Redesigning a minibinder against a ProQ/FINO family protein

The target is a ProQ/FINO family protein from Enterobacteriaceae.

Target sequence: KPKPLKVGITDDLIQDIAIRELAFGAGALRAAVASYVQSPRYYRALMAGGARYDLKEQPCGDVTPQEQKEAETRLMVLNDRRKARKPR

Starting binder sequence: MSKSILALILSAIAEVLKEDGDNDDMVDVFAKTYSESNGKDVKGMSKKDIKKMMLEMAKEMKEALEQ

This is the structural model for those sequences.
Amino acid sequence: KPKPLKVGITDDLIQDIAIRELAFGAGALRAAVASYVQSPRYYRALMAGGARYDLKEQPCGDVTPQEQKEAETRLMVLNDRRKARKPR
Amino acid sequence: MSKSILALILSAIAEVLKEDGDNDDMVDVFAKTYSESNGKDVKGMSKKDIKKMMLEMAKEMKEALEQ
Repeated sequence: KPKPLKVGITDDLIQDIAIRELAFGAGALRAAVASYVQSPRYYRALMAGGARYDLKEQPCGDVTPQEQKEAETRLMVLNDRRKARKPR
Repeated sequence: MSKSILALILSAIAEVLKEDGDNDDMVDVFAKTYSESNGKDVKGMSKKDIKKMMLEMAKEMKEALEQ
């Protein structure tokens, strides 16, 4: 189950892979993180609230009430788009 | 050994794409961000081809993390 992540964690991850000398494309990494944090599963995790976690899996902040409301709005948009694609 | 947040993200992406469900939103976000980051245009690729690219990239990145 997804957990809320640090805002801006992508830049931390890019720096981490560069330090480790891993042969990742930064663009591919950015795209992977973006698709994950903009998924329905992730929005549901934000709506549940709680702590945000950094790349070391340590608590580093909280999901604010404003962030929870924004996640709900974004999830509603995705659900409406899915309804438009499904018969019912 | 695989407590990496990156490994978690890659596994979650692969899981969603392998499920027989609606993952168009995830694919759209990936394609848009990838084009913006690389300056490469994936505009001519079908969603099926983009999904294949995402799975291959997730697999390659996970293997690199486990070296």

All structures and effects on binding described here are computed predictions, not measurements.

The first design, V16D/V29Q, may leave the binder about as potent as the starting sequence. Binder V16 only grazes target R41, whereas D16 forms a salt bridge with it. In helix 2, Q29 lies against target A34, S35 and Q38, just as the valine does. The new charge pair brings no net predicted gain in this combination, and the starting sequence remains the current lead.

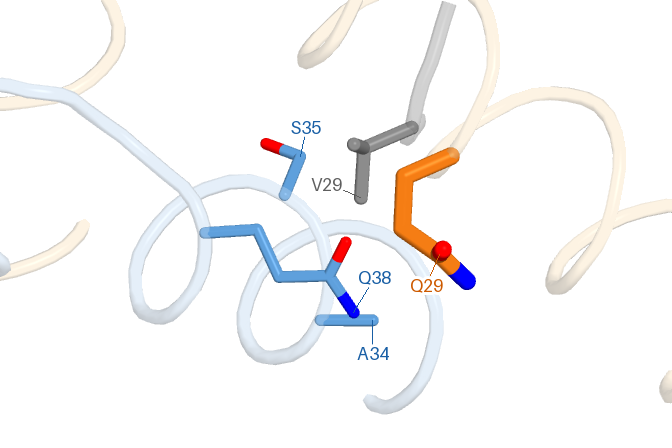
V29Q beside target A34, S35 and Q38, with the old side chain in gray, the new one in orange and target residues in blue. The close-ups each come from a single predicted structure, whose polar contacts are dashed; the text follows the consensus of the predictions, so the two can differ.

M1S appears, in the prediction, to improve binding over the current lead. Neither methionine nor serine at the binder's N-terminus holds a steady contact with the target, so the contacts do not explain the gain. M1S is carried forward.

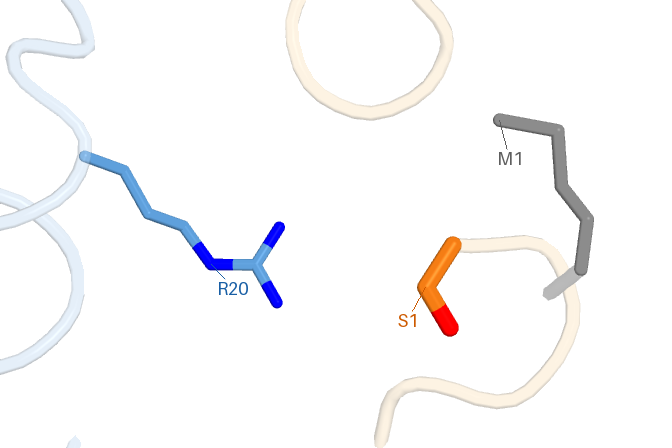
M1S near target R20, with the old binder laid onto the new pose.

K3S/L8S probably improves modelled binding. Binder K3 merely brushes target E57, while S3 hydrogen-bonds to target R20. L8 has little contact to lose by now, and S8 makes no steady one. Nearby, binder S2 gains a hydrogen bond to target D16 and settles against target L55, with a hydrogen bond between their backbones. A small, neutral side chain at position 3 may help the start of helix 1 sit closer, though the two replacements are not separated. Both enter the current lead.

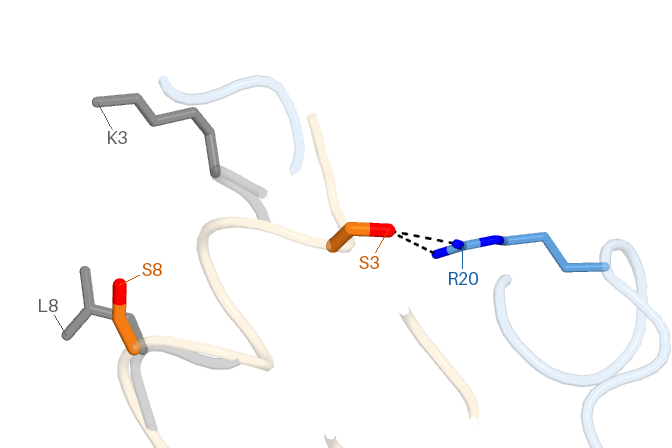
K3S/L8S with target R20, the old binder laid onto the new pose.

With M61I, the predicted interaction suffers. In helix 3, M61 reaches both F24 and A28 of the target. Isoleucine keeps only F24, and binder A64 loses its own contact with that ring. Both side chains are hydrophobic, so the likely issue is shape: long, flexible methionine reaches where a shorter, branched residue cannot. M61 stays.

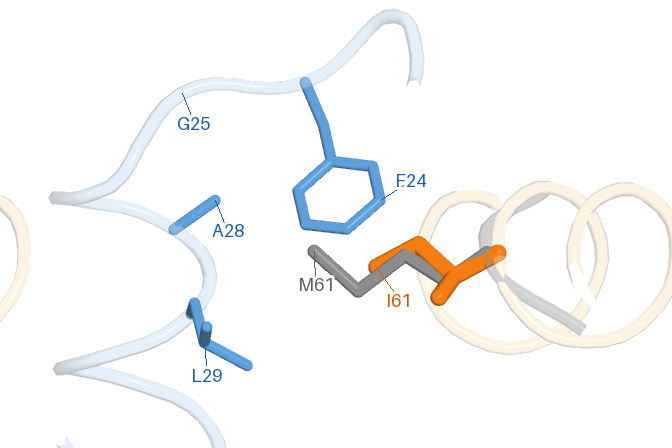
M61I beside target F24, G25, A28 and L29.

I9T/Y34F/A64M may make the binder far less potent than the current lead, according to the model. Binder I9 rests on target L5 and Y36, but the smaller, more polar threonine keeps only Y36. F34 retains the tyrosine's contacts with target G27, A28 and A31, and M64 still meets target F24. The hydrogen bond from binder S3 to target R20 also disappears. Poorer packing at position 9 is a plausible cause, but any of the replacements could contribute.

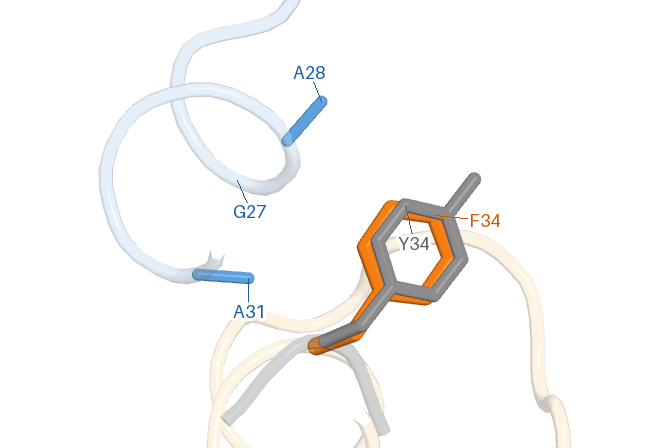
Y34F beside target G27, A28 and A31.

I9A/E15Q/M61E appears to impair predicted binding severely. Binder A9, like threonine, falls short of target L5. Q15 reduces a salt bridge with target R41 to a hydrogen bond. E61 puts a charge beside a hydrophobic patch, losing target A28 and only skimming L22 and F24, while binder A64 also leaves F24. Each replacement weakens a contact, so the blame cannot be assigned to one.

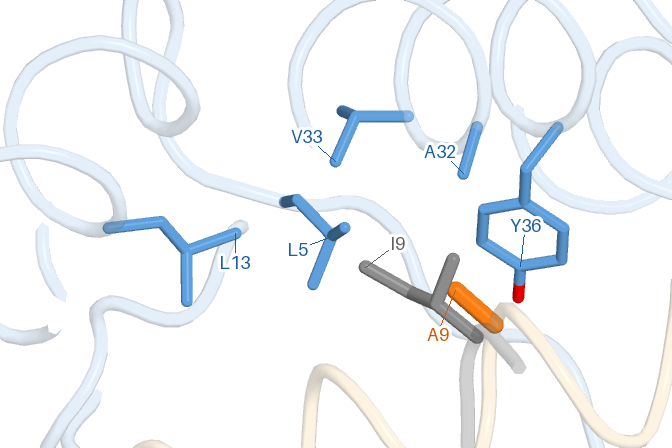
I9A among target L5, L13, A32, V33 and Y36.

S2E/F30L probably impairs modelled binding by a wide margin. Glutamate gives up all of binder S2's contacts with target D16 and L55, perhaps because its negative charge is unwelcome near the aspartate. In helix 2, the F30 ring covers target A31 and A32, whereas leucine touches A31 and S35 instead. Binder S3 also loses target R20, and binder E19 its salt bridge with target R41. The current lead stands.

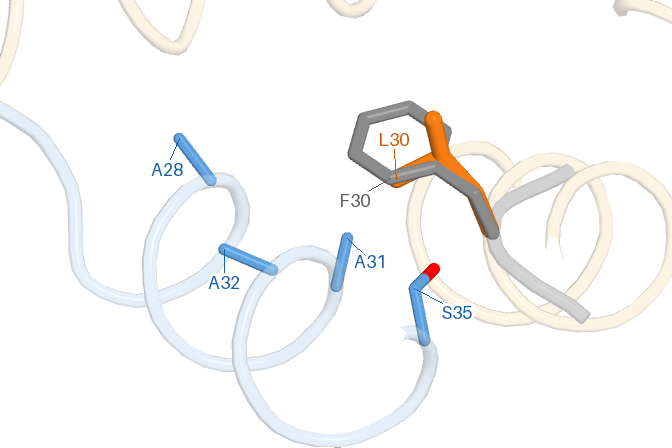
F30L beside target A28, A31, A32 and S35.

The predicted interaction of the I5V/V16R design with the target is essentially unaffected. Binder V5 keeps target L55 and E57 but no longer reaches target L5, which binder I9 also loses. R16 makes only glancing contact with target S39 and P40. A slightly smaller aliphatic residue seems tolerable at position 5, at least in this pairing, but neither replacement is kept.

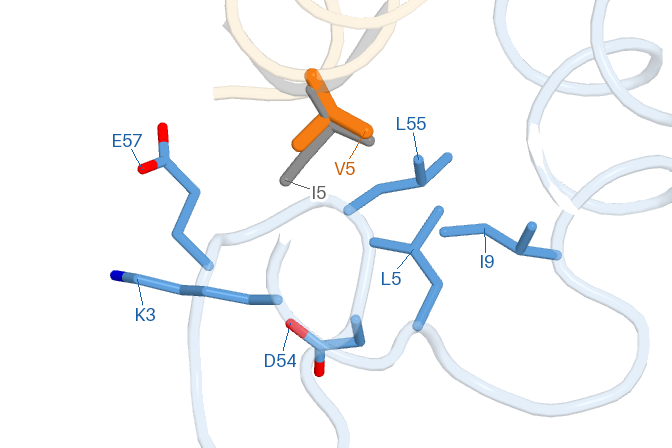
I5V among target K3, L5, I9, D54, L55 and E57.

V29N/M61I may render the binder much less potent in the model. I61 repeats its earlier losses, and N29 keeps target S35 and Q38 but drops A34. Because M61I alone does less predicted harm, the asparagine probably adds to the damage. Polarity alone is an unlikely reason, since glutamine is tolerated here alongside V16D. Asparagine may be too short to reach A34 as glutamine does, and it is also a poor helix former.

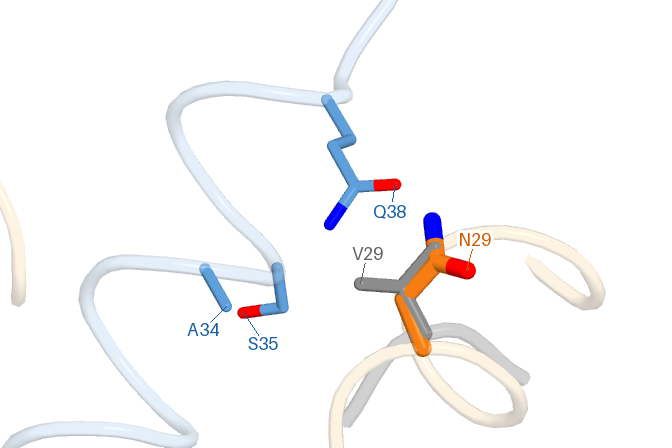
V29N beside target A34, S35 and Q38.

I5F/F30V/L65M appears to weaken computed binding greatly. Binder F5 reaches target K3 and Y53 in addition to L55 and E57, but loses target L5, and binder S2 comes away from target D16 and L55. The bulky ring may displace the start of helix 1. V30 keeps only target A31, and M65 lacks the leucine's hold on target F24. Touching more residues at one position need not give a better design.

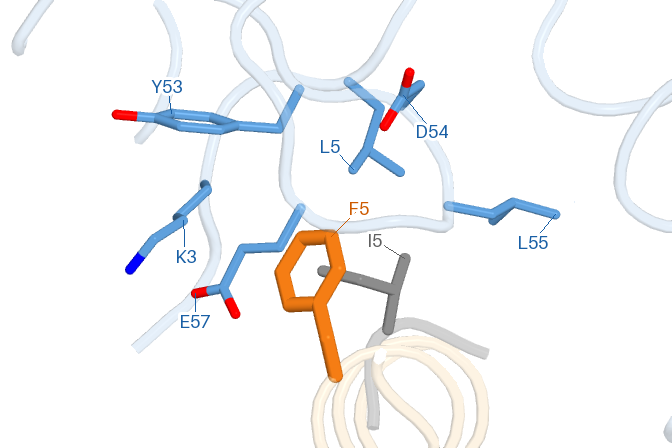
I5F among target K3, L5, Y53, D54, L55 and E57, with the old binder laid onto the new pose.

I5G/K18Y/A64E probably causes a large drop in predicted binding. Without a side chain, binder G5 hardly meets target L55 and E57, and glycine also tends to loosen a helix. E64 trades the alanine's packing on target F24 for faint contact with target E21 and L22. Position 18 has no steady contact as either residue. The pose shifts and binder S2 loses its anchorage, plausibly because packing is weakened in both helix 1 and helix 3.

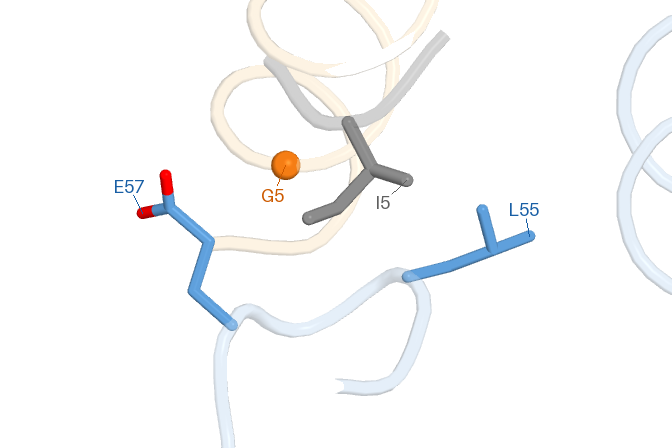
I5G near target L55 and E57, with the old binder laid onto the new pose.

With V16I/E19Q/F30Y, the modelled interaction benefits. Binder I16 extends far enough to pack against target R41, which valine only grazes. Q19 gives up the glutamate's salt bridge to that arginine, and Y30 preserves the aromatic cover over target A31 and A32. The added packing may outweigh the lost charge pair, but no design isolates it, and the contacts show no new role for the tyrosine hydroxyl. This design becomes the current lead.

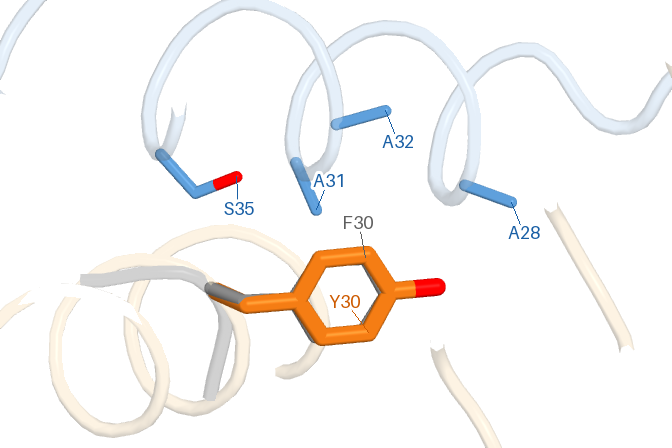
F30Y beside target A28, A31, A32 and S35.

D22P may leave the binder far less potent than the current lead, as modelled. In the loop before helix 2, D22 lies against target R82 and forms a salt bridge with R85. Proline makes no steady contact. Binder D24 and D25 lose their salt bridges to R85 too, and D25 leaves target L78. Removing the charge and stiffening the backbone likely unsettles the whole acidic cluster facing this arginine-rich helix.

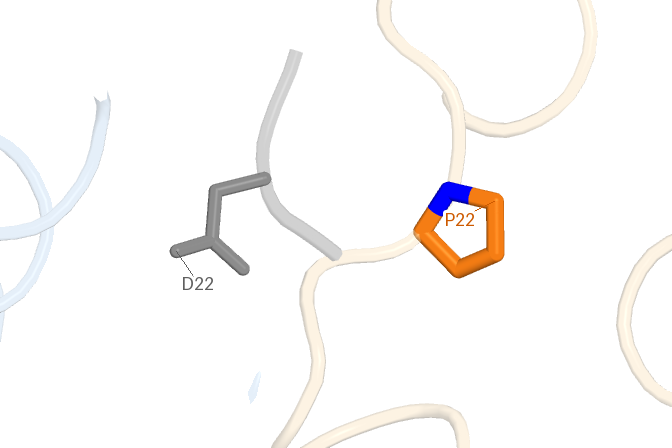
D22P, with no target residue close enough to be drawn.

S3E/L65K appears to impair binding in the prediction. Although glutamate could in principle pair with target R20, E3 loses the serine's hydrogen bond and only brushes target I17. Binder S4 also loses its hydrogen bond to target E57. At the end of helix 3, charged K65 abandons target F24, and binder M61 comes off that ring as well. Either site could account for the decline.

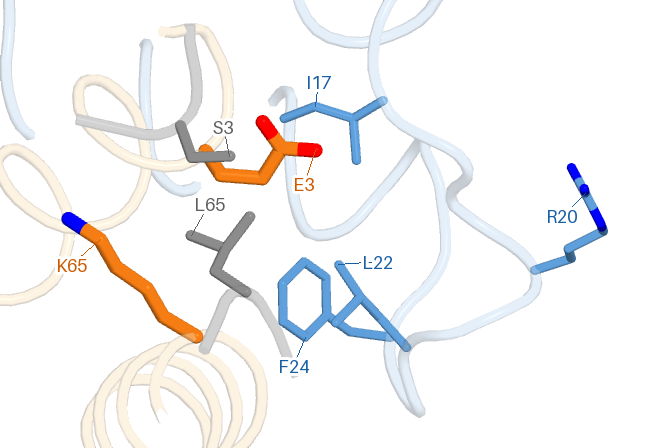
S3E/L65K with target I17, R20, L22 and F24.

S3K/M26L probably impairs computed binding. Restoring lysine at binder position 3 replaces a hydrogen bond to target R20 with packing that brings like charges close together. L26 touches target S35 as methionine does, while binder I9 loses target L5 and binder I16 loses target R41. Position 3 is the likelier culprit, though it is not tested alone.

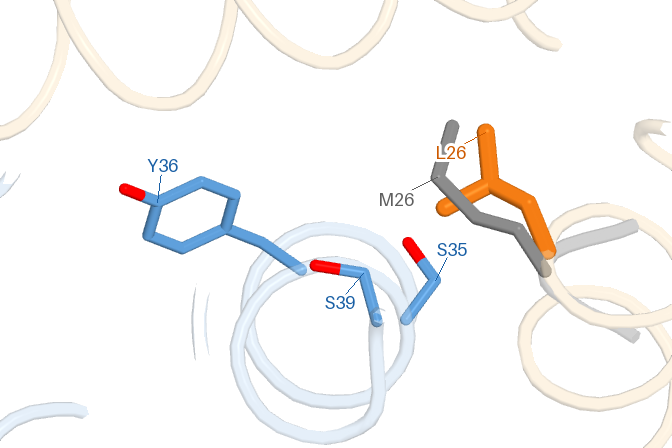
M26L beside target S35, Y36 and S39.

The predicted interaction between the target and the S3R/Y30W design suffers. Binder R3 makes no steady contact, and although binder S1 gains backbone hydrogen bonds to target L55 and E57, binder I5 and I9 both lose target L5. W30 touches target A31 and S35 but not A32. Long, charged residues of either sign seem to fit position 3 poorly, and tryptophan, like leucine and valine, misses a contact that phenylalanine and tyrosine make at position 30.

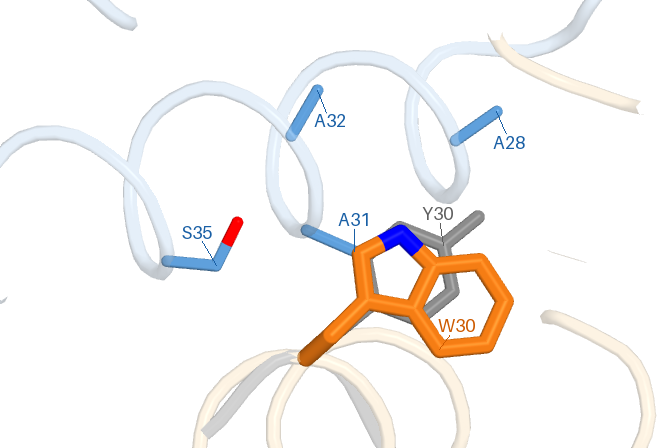
Y30W beside target A28, A31, A32 and S35.

I5N/T33Y is predicted to render the binder much less potent. Binder N5 hydrogen-bonds to the backbone of target D54 and keeps L55, but gives up packing on target L5 and E57. Y33 gains a hydrogen bond to target Q38 and keeps A31 and A34, but loses R30, while binder Y34 loses target A31. The new hydrogen bonds apparently do not repay the lost packing, and neither replacement is kept.

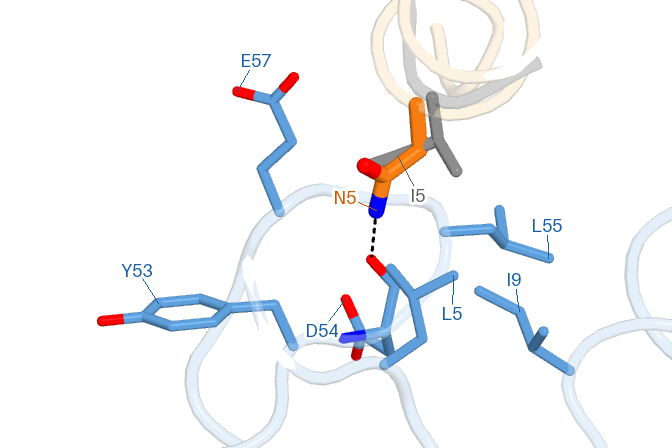
I5N among target L5, I9, Y53, D54, L55 and E57.

The best design overall carries M1S/K3S/L8S/V16I/E19Q/F30Y. It is predicted to bind far better than the starting sequence, and its interface is modelled with confidence.

Final binder sequence: SSSSILASILSAIAEILKQDGDNDDMVDVYAKTYSESNGKDVKGMSKKDIKKMMLEMAKEMKEALEQ

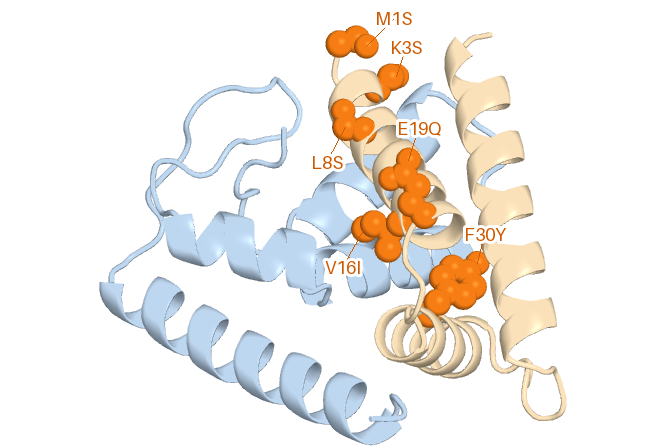
The final complex, with the target in pale blue, the binder in pale orange and side chains that differ from the start as orange spheres.

Many of these lessons rest on combined replacements, so they are tendencies. In helix 1, the predictions favor small polar residues at binder positions 2 and 3, hydrogen-bonding to target D16 and R20, and medium-sized aliphatic residues at 5 and 9 against target L5, L55 and Y36. The best design meets target R41 with binder E15 and I16, while E19 seems dispensable.

In the loop and helix 2, the predictions favor keeping binder D22, D24 and D25 opposite target R81, R82 and R85. They also favor tyrosine or phenylalanine at 30 over target A31 and A32, with V29 and T33 fitting against target A34. In helix 3, they favor M61, A64 and L65 as a hydrophobic surface around target F24.

The clearest things to avoid, as modelled, are proline at binder position 22 and isoleucine at 61. The predictions also lean against long charged residues at 2 and 3, glycine, asparagine or phenylalanine at 5, smaller residues at 9, asparagine at 29, and charges facing target F24.